# Side-chain replacements in a minibinder against an RrF2 family regulator

The target is an RrF2 family transcriptional regulator from Hyphomicrobiales.

Target sequence: MIDLRYPTALQIVLSLAVARESGQRCTSGELAEGLGANPVLVRKLLVPLVQRGIVASSIGKNGGVWLARPADEVTLLEVYQASVDDRRLFTVRPNVPPRCVVSRNIDWFVDGLTREAEAQLASLLAGKTIAQALQEMRARDSS

Starting minibinder sequence: QSEEELREFYRKGLAKYEELKARGEENLSPAERKLYLALKVLAELGEEMEKYGGKPWAAIALVFSPEEYEEAYRMLNQ

Co-folded model of the target and the binder:
Amino acid sequence: MIDLRYPTALQIVLSLAVARESGQRCTSGELAEGLGANPVLVRKLLVPLVQRGIVASSIGKNGGVWLARPADEVTLLEVYQASVDDRRLFTVRPNVPPRCVVSRNIDWFVDGLTREAEAQLASLLAGKTIAQALQEMRARDSS
Amino acid sequence: QSEEELREFYRKGLAKYEELKARGEENLSPAERKLYLALKVLAELGEEMEKYGGKPWAAIALVFSPEEYEEAYRMLNQ
């Protein structure tokens, strides 16, 4: 099963960053339609994005959803963390009987490997903002 | 919309969701079915909000456009 949570969350935030440049707001329904994405998935992803202060929303006359902070203040890491929440990059197999050097130590080894992989991924994603991602896309699009 | 208004909308919305669910989807008018589907999503997102320590009525703005909110508001206050 392909996990589309991060790429969809990233596209949501990028689209809202574009809308913010012209002072536009959109509803979650308009956002899902524009992305060609499952509206249930889009709305579910908006929850952690709102909870982490990346996206803001209101229901009033000028309501909808919008990027809560300037695009140059939102890192790709923040968007990733919202989309994955408390999930680990790798998990250990539950209830492994301790029978040999491997089965007695596999949980420790996988946990260490997972922590290292997560640290490297975080370092990569923390180095770029939504504004920089947009600039890269625009540079490619115009070349 | 005050926070009190949104809190009350959410409470009434969940009650209406359970009412419509109990009647069965096939027995709903087109307007009632549209409301039912929106309230089902609202209930799910409200639970997600609470899971992360948030207010469940914050989900209202994620489910409803301003126009859809006004329509739902009228139906909930009949």

All structures and binding effects here were computed, not measured, and may be mistaken.

## 1. Ala61→Gly

Replacing Ala61 of the binder with glycine was expected to reduce affinity sharply. In helix 3, the alanine had rested against the target's Ser57, Ser58 and Ile59, whereas glycine only grazed these and nearby Val65. Removing the methyl group probably left a gap, and glycine's flexibility may also have loosened the helix. The starting sequence remained the working design.

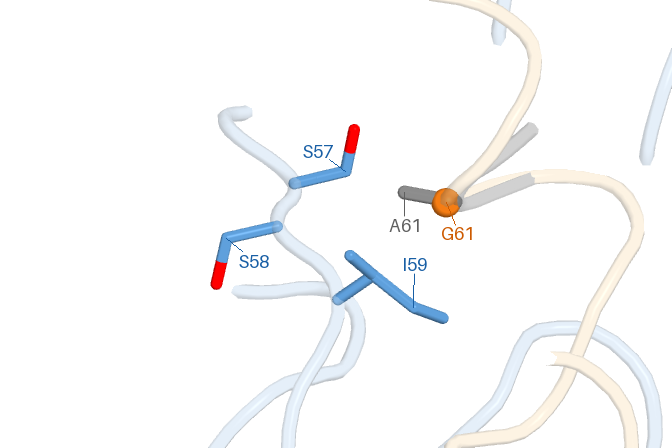
Ala61→Gly, with the old side chain in gray, the new residue in orange and the target's Ser57, Ser58 and Ile59 in blue. Only one of the repeated predictions is pictured each time, with dashes for its possible hydrogen bonds; the text goes by what most predictions agree on, which may be fewer bonds.

## 2. Leu6→Ala/Val41→Gln/Leu62→Tyr

With Leu6→Ala/Val41→Gln/Leu62→Tyr, the binder was far less likely to bind, by the model. Leu6 had touched the target's Ile59, and Val41 had brushed its Arg43. Leu62 had lain against target residues Leu46 and Val47 while its backbone hydrogen-bonded to Ser28 and Arg43. The altered binder could not be placed reliably, so its new contacts were unknown. Tyrosine may have been too bulky, but no single replacement could be blamed, and none was kept.

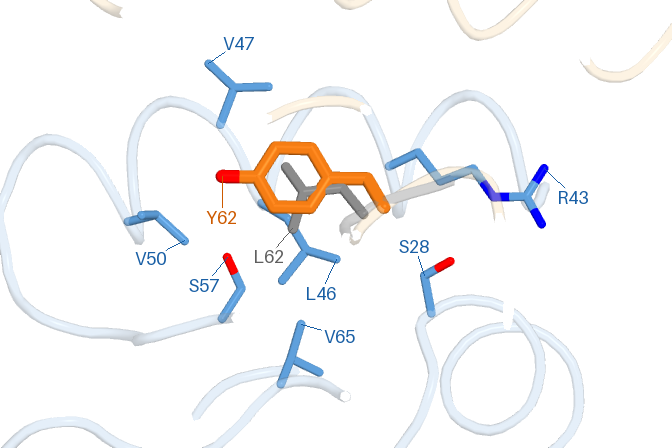
Leu62→Tyr among target residues including Ser28, Arg43, Leu46 and Val47.

## 3. Tyr69→Leu

Tyr69→Leu, in helix 4, was predicted to bind much worse and was discarded. Both side chains met the target's Ile59, and the binder's Tyr52 even gained contact with Val47 and Pro48 on the target. The contacts therefore did not explain the loss. The broad ring may have covered Ile59 better or supported the binder's own fold.

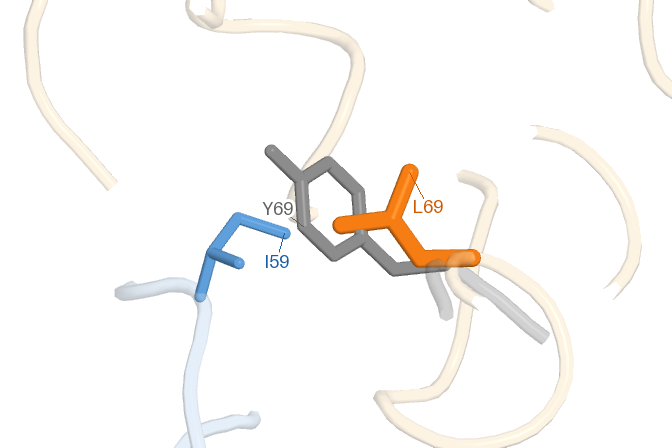
Tyr69→Leu beside the target's Ile59.

## 4. Ile60→Val

The design carrying Ile60→Val was predicted to bind more weakly, so isoleucine stayed. From helix 3, Ile60 had pressed against the target's Ile59, which valine, one carbon shorter, scarcely reached. That shortfall plausibly cost some hydrophobic burial. The binder's Tyr52 again picked up the target's Val47 and Pro48, without making up the difference.

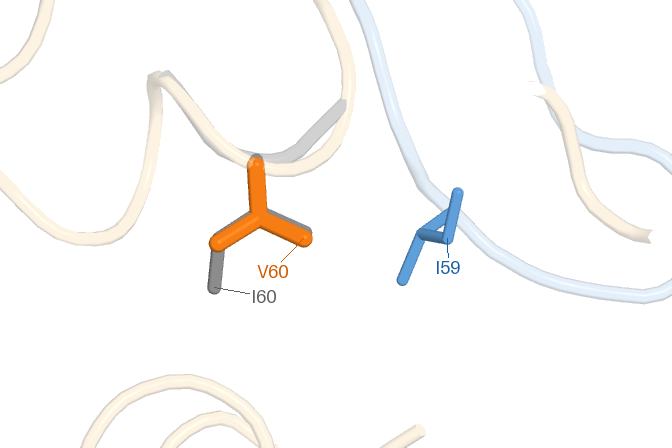
Ile60→Val next to Ile59 of the target.

## 5. Lys12→Arg

Lys12→Arg was expected to leave affinity about the same, and it was not adopted. Neither residue at this helix 1 position made consistent contact with the target, and the positive charge was preserved. The extra Tyr52 contacts appeared here too, suggesting that they reflected an easy shift of that ring and said little about binding.

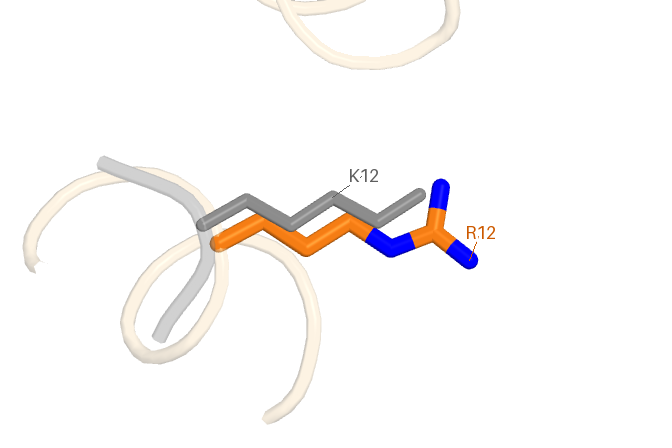
Lys12→Arg, with no target residue close enough to be drawn.

## 6. Tyr52→Phe

Predicted binding was essentially unchanged by Tyr52→Phe. In helix 2, the tyrosine had lain against the target's Gln51 and Asp85 and formed a hydrogen bond with Asp85. Phenylalanine, lacking the hydroxyl, lost that bond but touched both residues as well as Val47 and Pro48. Either the bond was worth little or the added packing offset it. The working design stayed as it was.

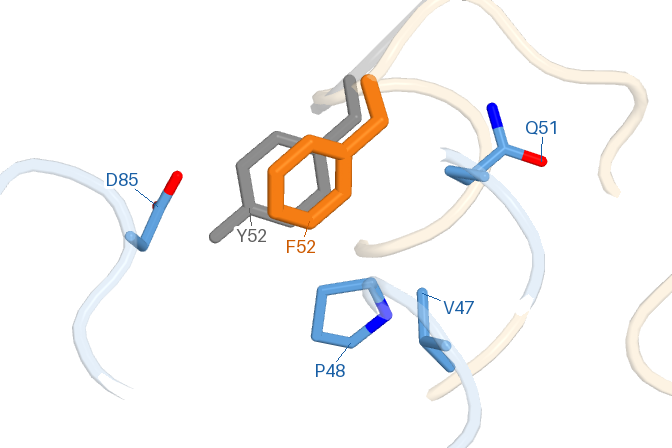
Tyr52→Phe with the target's Val47, Pro48, Gln51 and Asp85.

## 7. Tyr52→Ser

Tyr52→Ser was expected to enhance affinity, and this became the working design. Serine gave up the ring's contacts and the bond to Asp85, hydrogen-bonding instead to the target's Gln51. The binder's Glu48 also lost its contact with the target's Val47. Since tyrosine and phenylalanine had fared alike, an aromatic ring may have been an awkward fit here, with serine allowing a closer approach to Gln51.

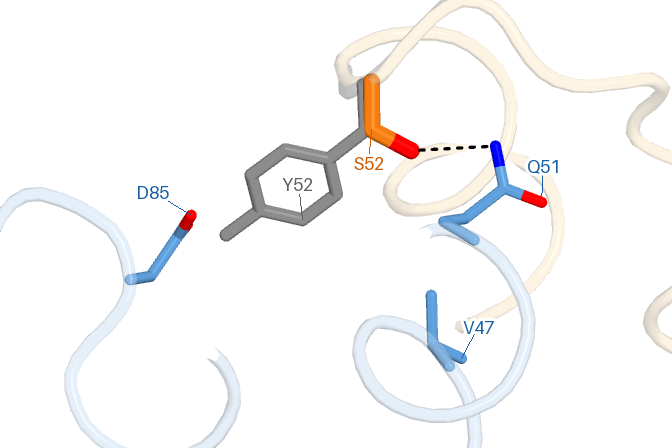
Tyr52→Ser near the target's Val47, Gln51 and Asp85.

## 8. Val41→Glu

Adding Val41→Glu gave a design predicted to bind more tightly. Valine, in helix 2, had made only glancing contact with the target's Arg43. The longer glutamate lay against that arginine and formed a salt bridge with it, and this pairing of opposite charges was the likely source of the gain. The working design now held Glu41 and Ser52.

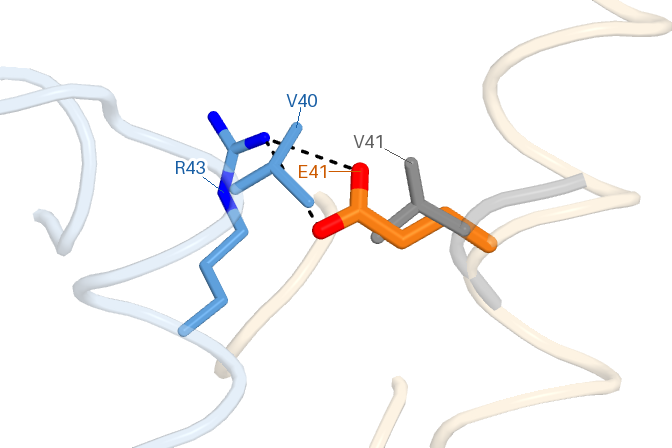
Val41→Glu beside the target's Val40 and Arg43.

## 9. Ser52→Ile

By the model, Ser52→Ile made the binder neither more nor less likely to bind. Isoleucine leaned on the target's Val47, Pro48 and Gln51, and its backbone supplied a hydrogen bond to Gln51 in place of serine's. Meanwhile, a bond from the binder's Met49 backbone to Gln51 disappeared. Gains and losses apparently balanced, and a small side chain was evidently not required. Serine was retained.

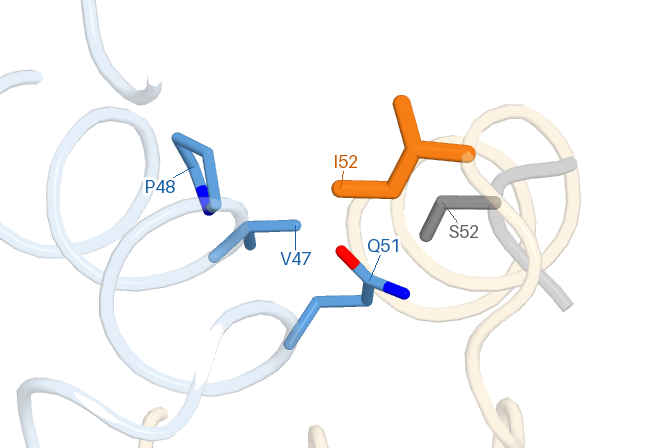
Ser52→Ile with Val47, Pro48 and Gln51 of the target.

## 10. Ala61→Val

A large drop in affinity was expected from Ala61→Val, which was rejected. Valine met the same target residues as alanine, Ser57, Ser58 and Ile59, so the contacts alone offered no explanation. Taken with the glycine result, this suggested a snug space that a methyl group filled and a branched side chain crowded. Valine is also less comfortable in a helix than alanine.

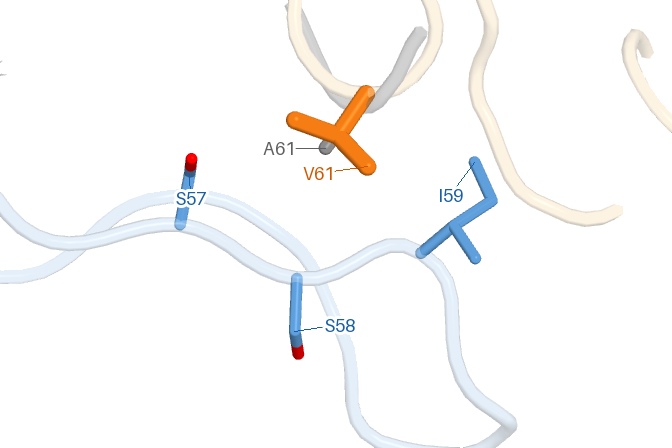
Ala61→Val against the target's Ser57, Ser58 and Ile59.

## 11. Glu41→Gly

The binder with Glu41→Gly was predicted to bind far more weakly, so glutamate remained. Glycine had no lasting contact with the target, which removed both the packing and the salt bridge at Arg43. The bond from the binder's Met49 backbone to the target's Gln51 went as well. This supported the value of the charge pair, although glycine may also have destabilized helix 2.

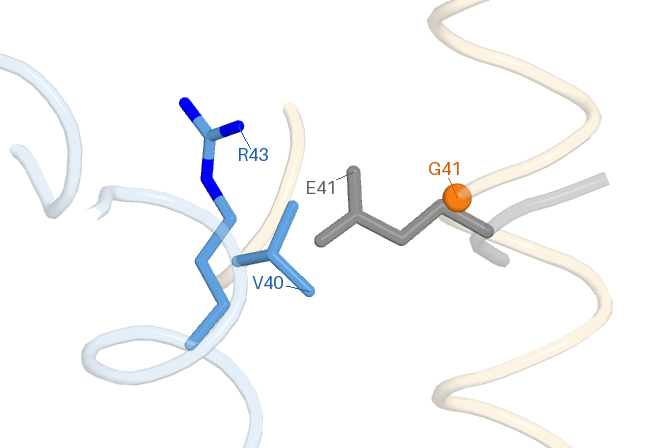
Glu41→Gly near the target's Val40 and Arg43.

## 12. Met49→Phe/Ser52→Arg/Pro66→Asn

Together, Met49→Phe/Ser52→Arg/Pro66→Asn were predicted to make the design bind better, and all three joined Glu41 in the working design. Met49 had touched the target's Val47 and Gln51, with a backbone bond to the latter, whereas Phe49 settled on the hydrophobic pair Val47 and Val50. Arg52 gave up serine's hydrogen bond but stretched along the target's Val47, Pro48 and Gln51 and formed a salt bridge with Asp85.

In helix 4, Pro66 had only skimmed the target's Thr27, Ile59, Gly60 and Lys61. Asn66 sat against Gly60 and Lys61 and hydrogen-bonded to the Gly60 backbone, something proline's side chain cannot do. Elsewhere, the binder's Glu48 regained the target's Val47, while Ala61 lost touch with Ile59. Each replacement made chemical sense, but their contributions could not be separated.

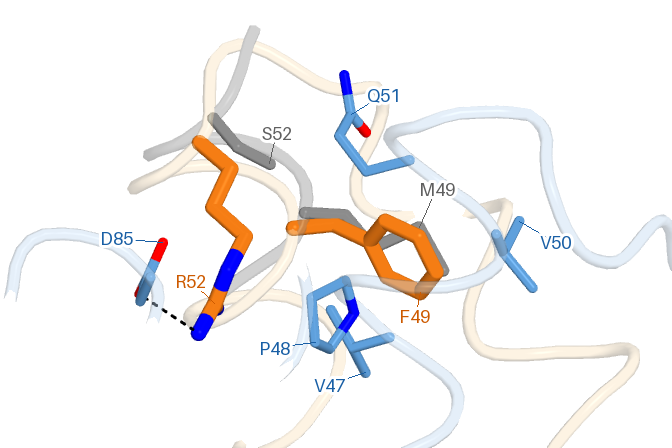
Met49→Phe/Ser52→Arg with the target's Val47, Pro48, Val50, Gln51 and Asp85.

## 13. Glu48→Gln

No clear change in affinity was expected from Glu48→Gln, and glutamate was kept. In helix 2, Glu48 had rested on the target's Val47, while glutamine made only faint contact with Val47 and Lys44. The binder's Asn66 also slipped away from the target's Lys61. Neither the charge at position 48 nor these contacts seemed to matter much.

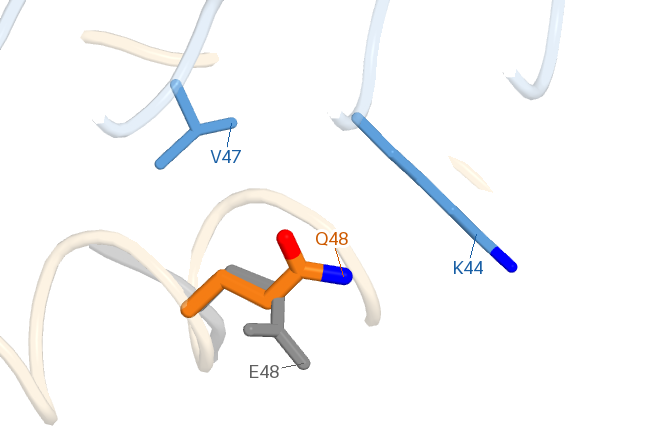
Glu48→Gln near the target's Lys44 and Val47.

## 14. Glu48→Trp/Leu62→Val/Asn66→Phe

The combination Glu48→Trp/Leu62→Val/Asn66→Phe was predicted to bind much worse and was set aside. Trp48 still touched the target's Val47. Val62 kept the backbone bond to Ser28 and the contact with Leu46, but exchanged Val47 for Arg43 on the target. Phe66 remained against the target's Gly60 and Lys61, without asparagine's hydrogen bond.

Renewed contacts from the binder's Leu6 and Ala61 to the target's Ile59 did not compensate. The shorter side chain at 62, the missing bond at 66 and the added aromatic bulk were all possible causes.

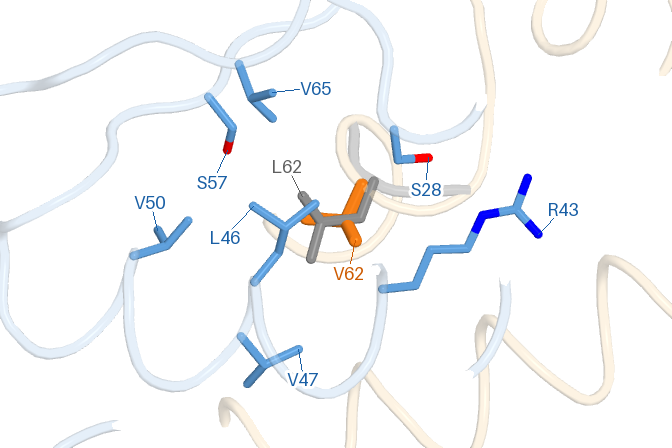
Leu62→Val among target residues including Ser28, Arg43, Leu46 and Val47.

## 15. Leu62→Ile

Leu62→Ile was predicted to bind about as tightly as the working design, which went unchanged. Isoleucine preserved the backbone bond to the target's Ser28 and the contacts with Leu46 and Val47, and added Arg43. The binder's Phe49 gained the target's Gln51, while Glu48 lost Val47 and Asn66 lost Lys61. Because isoleucine shares valine's branching, the result hinted that branching at 62 was tolerable when the side chain could still reach Val47.

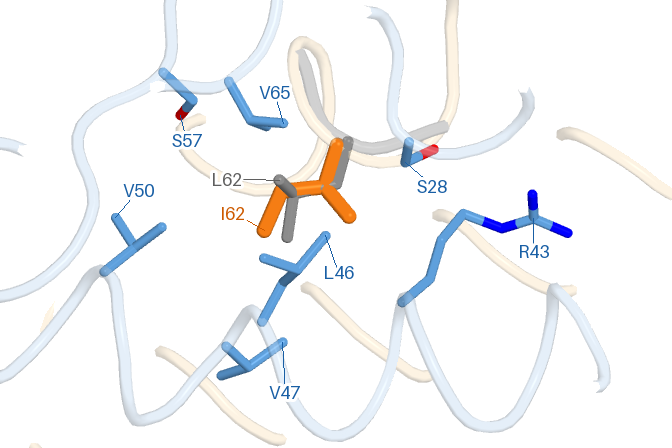
Leu62→Ile among target residues including Ser28, Arg43, Leu46 and Val47.

## 16. Ala61→Ser

With Ala61→Ser, the modelled likelihood of binding stayed roughly level, and alanine was retained. Alanine had been touching the target's Ser57 and Ser58. Serine kept both, reached Ile59 and hydrogen-bonded to Ser57. The new bond may only have repaid the cost of taking a hydroxyl out of water. Serine's small, unbranched shape fitted the size limits suggested by glycine and valine.

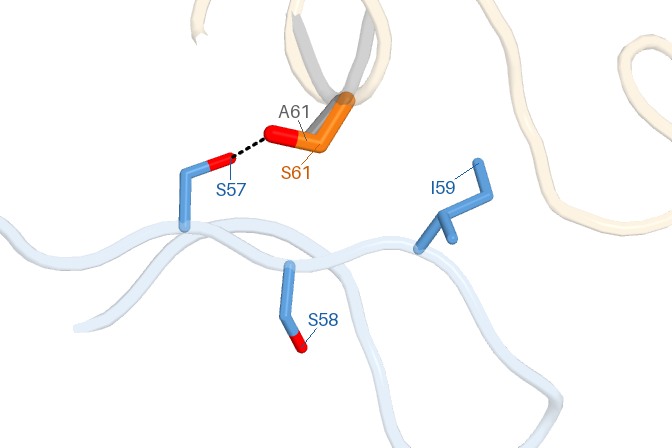
Ala61→Ser against the target's Ser57, Ser58 and Ile59.

## 17. Ala31→Glu

Ala31→Glu had little effect on expected affinity and was not adopted. Neither side chain at this helix 2 position engaged the target consistently. Unlike Glu41, the added glutamate had no partner across the interface, which probably explained its lack of effect.

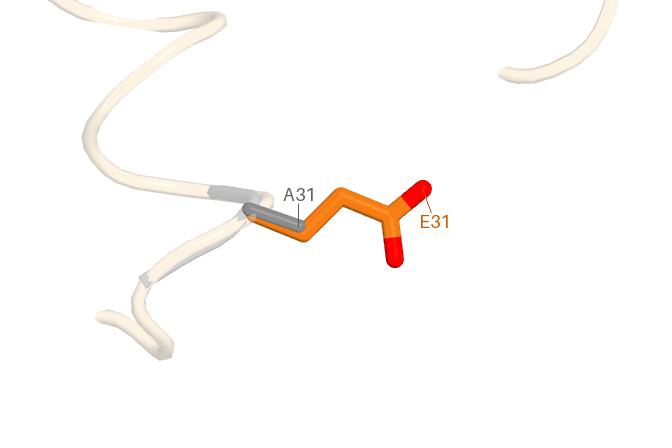
Ala31→Glu, with no target residue near enough to be shown.

## The best design and what the target favors

Design 12 was the best overall and was predicted to bind far better than the starting minibinder, with a confidently modelled interface. Relative to the start, it carried Val41→Glu/Met49→Phe/Tyr52→Arg/Pro66→Asn.

Final sequence: QSEEELREFYRKGLAKYEELKARGEENLSPAERKLYLALKELAELGEEFEKRGGKPWAAIALVFSNEEYEEAYRMLNQ

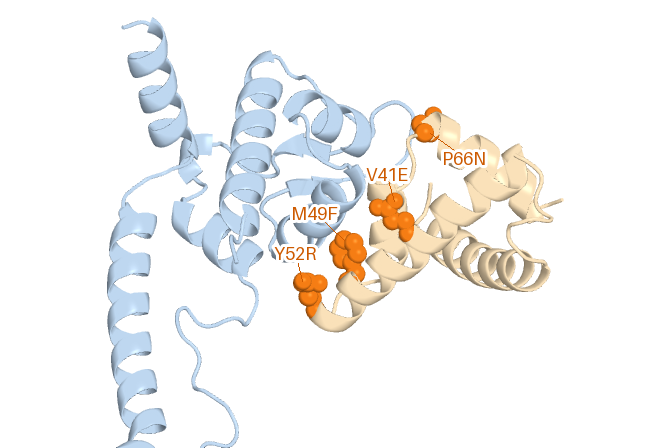
The whole final complex, with the target in pale blue, the binder in pale orange and the side chains that differ from the start as orange spheres.

The predictions favored hydrophobic cover over the target helix around Val47, supplied by the binder's Leu45, Phe49 and Leu62, with complementary charges on either side. Position 62 accepted leucine or isoleucine, each with a backbone bond to the target's Ser28. Glutamate at 41, paired with the target's Arg43, had direct support from single replacements. At 52, serine was preferred to tyrosine and isoleucine matched serine. Arg52, paired with the target's Asp85, was favored only as part of a group with Phe49 and Asn66, the latter bonding to the target's Gly60 backbone.

Along the target's Ser57 to Ile59, the predictions favored a close fit: alanine or serine at binder position 61, isoleucine over valine at 60, and tyrosine over leucine at 69. They argued against glycine at 41 or 61 and valine at 61. Tyrosine or valine at 62, tryptophan at 48 and phenylalanine at 66 were suspect, though only tested in combinations. The replacements away from the interface, at 12 and 31, offered no predicted gain.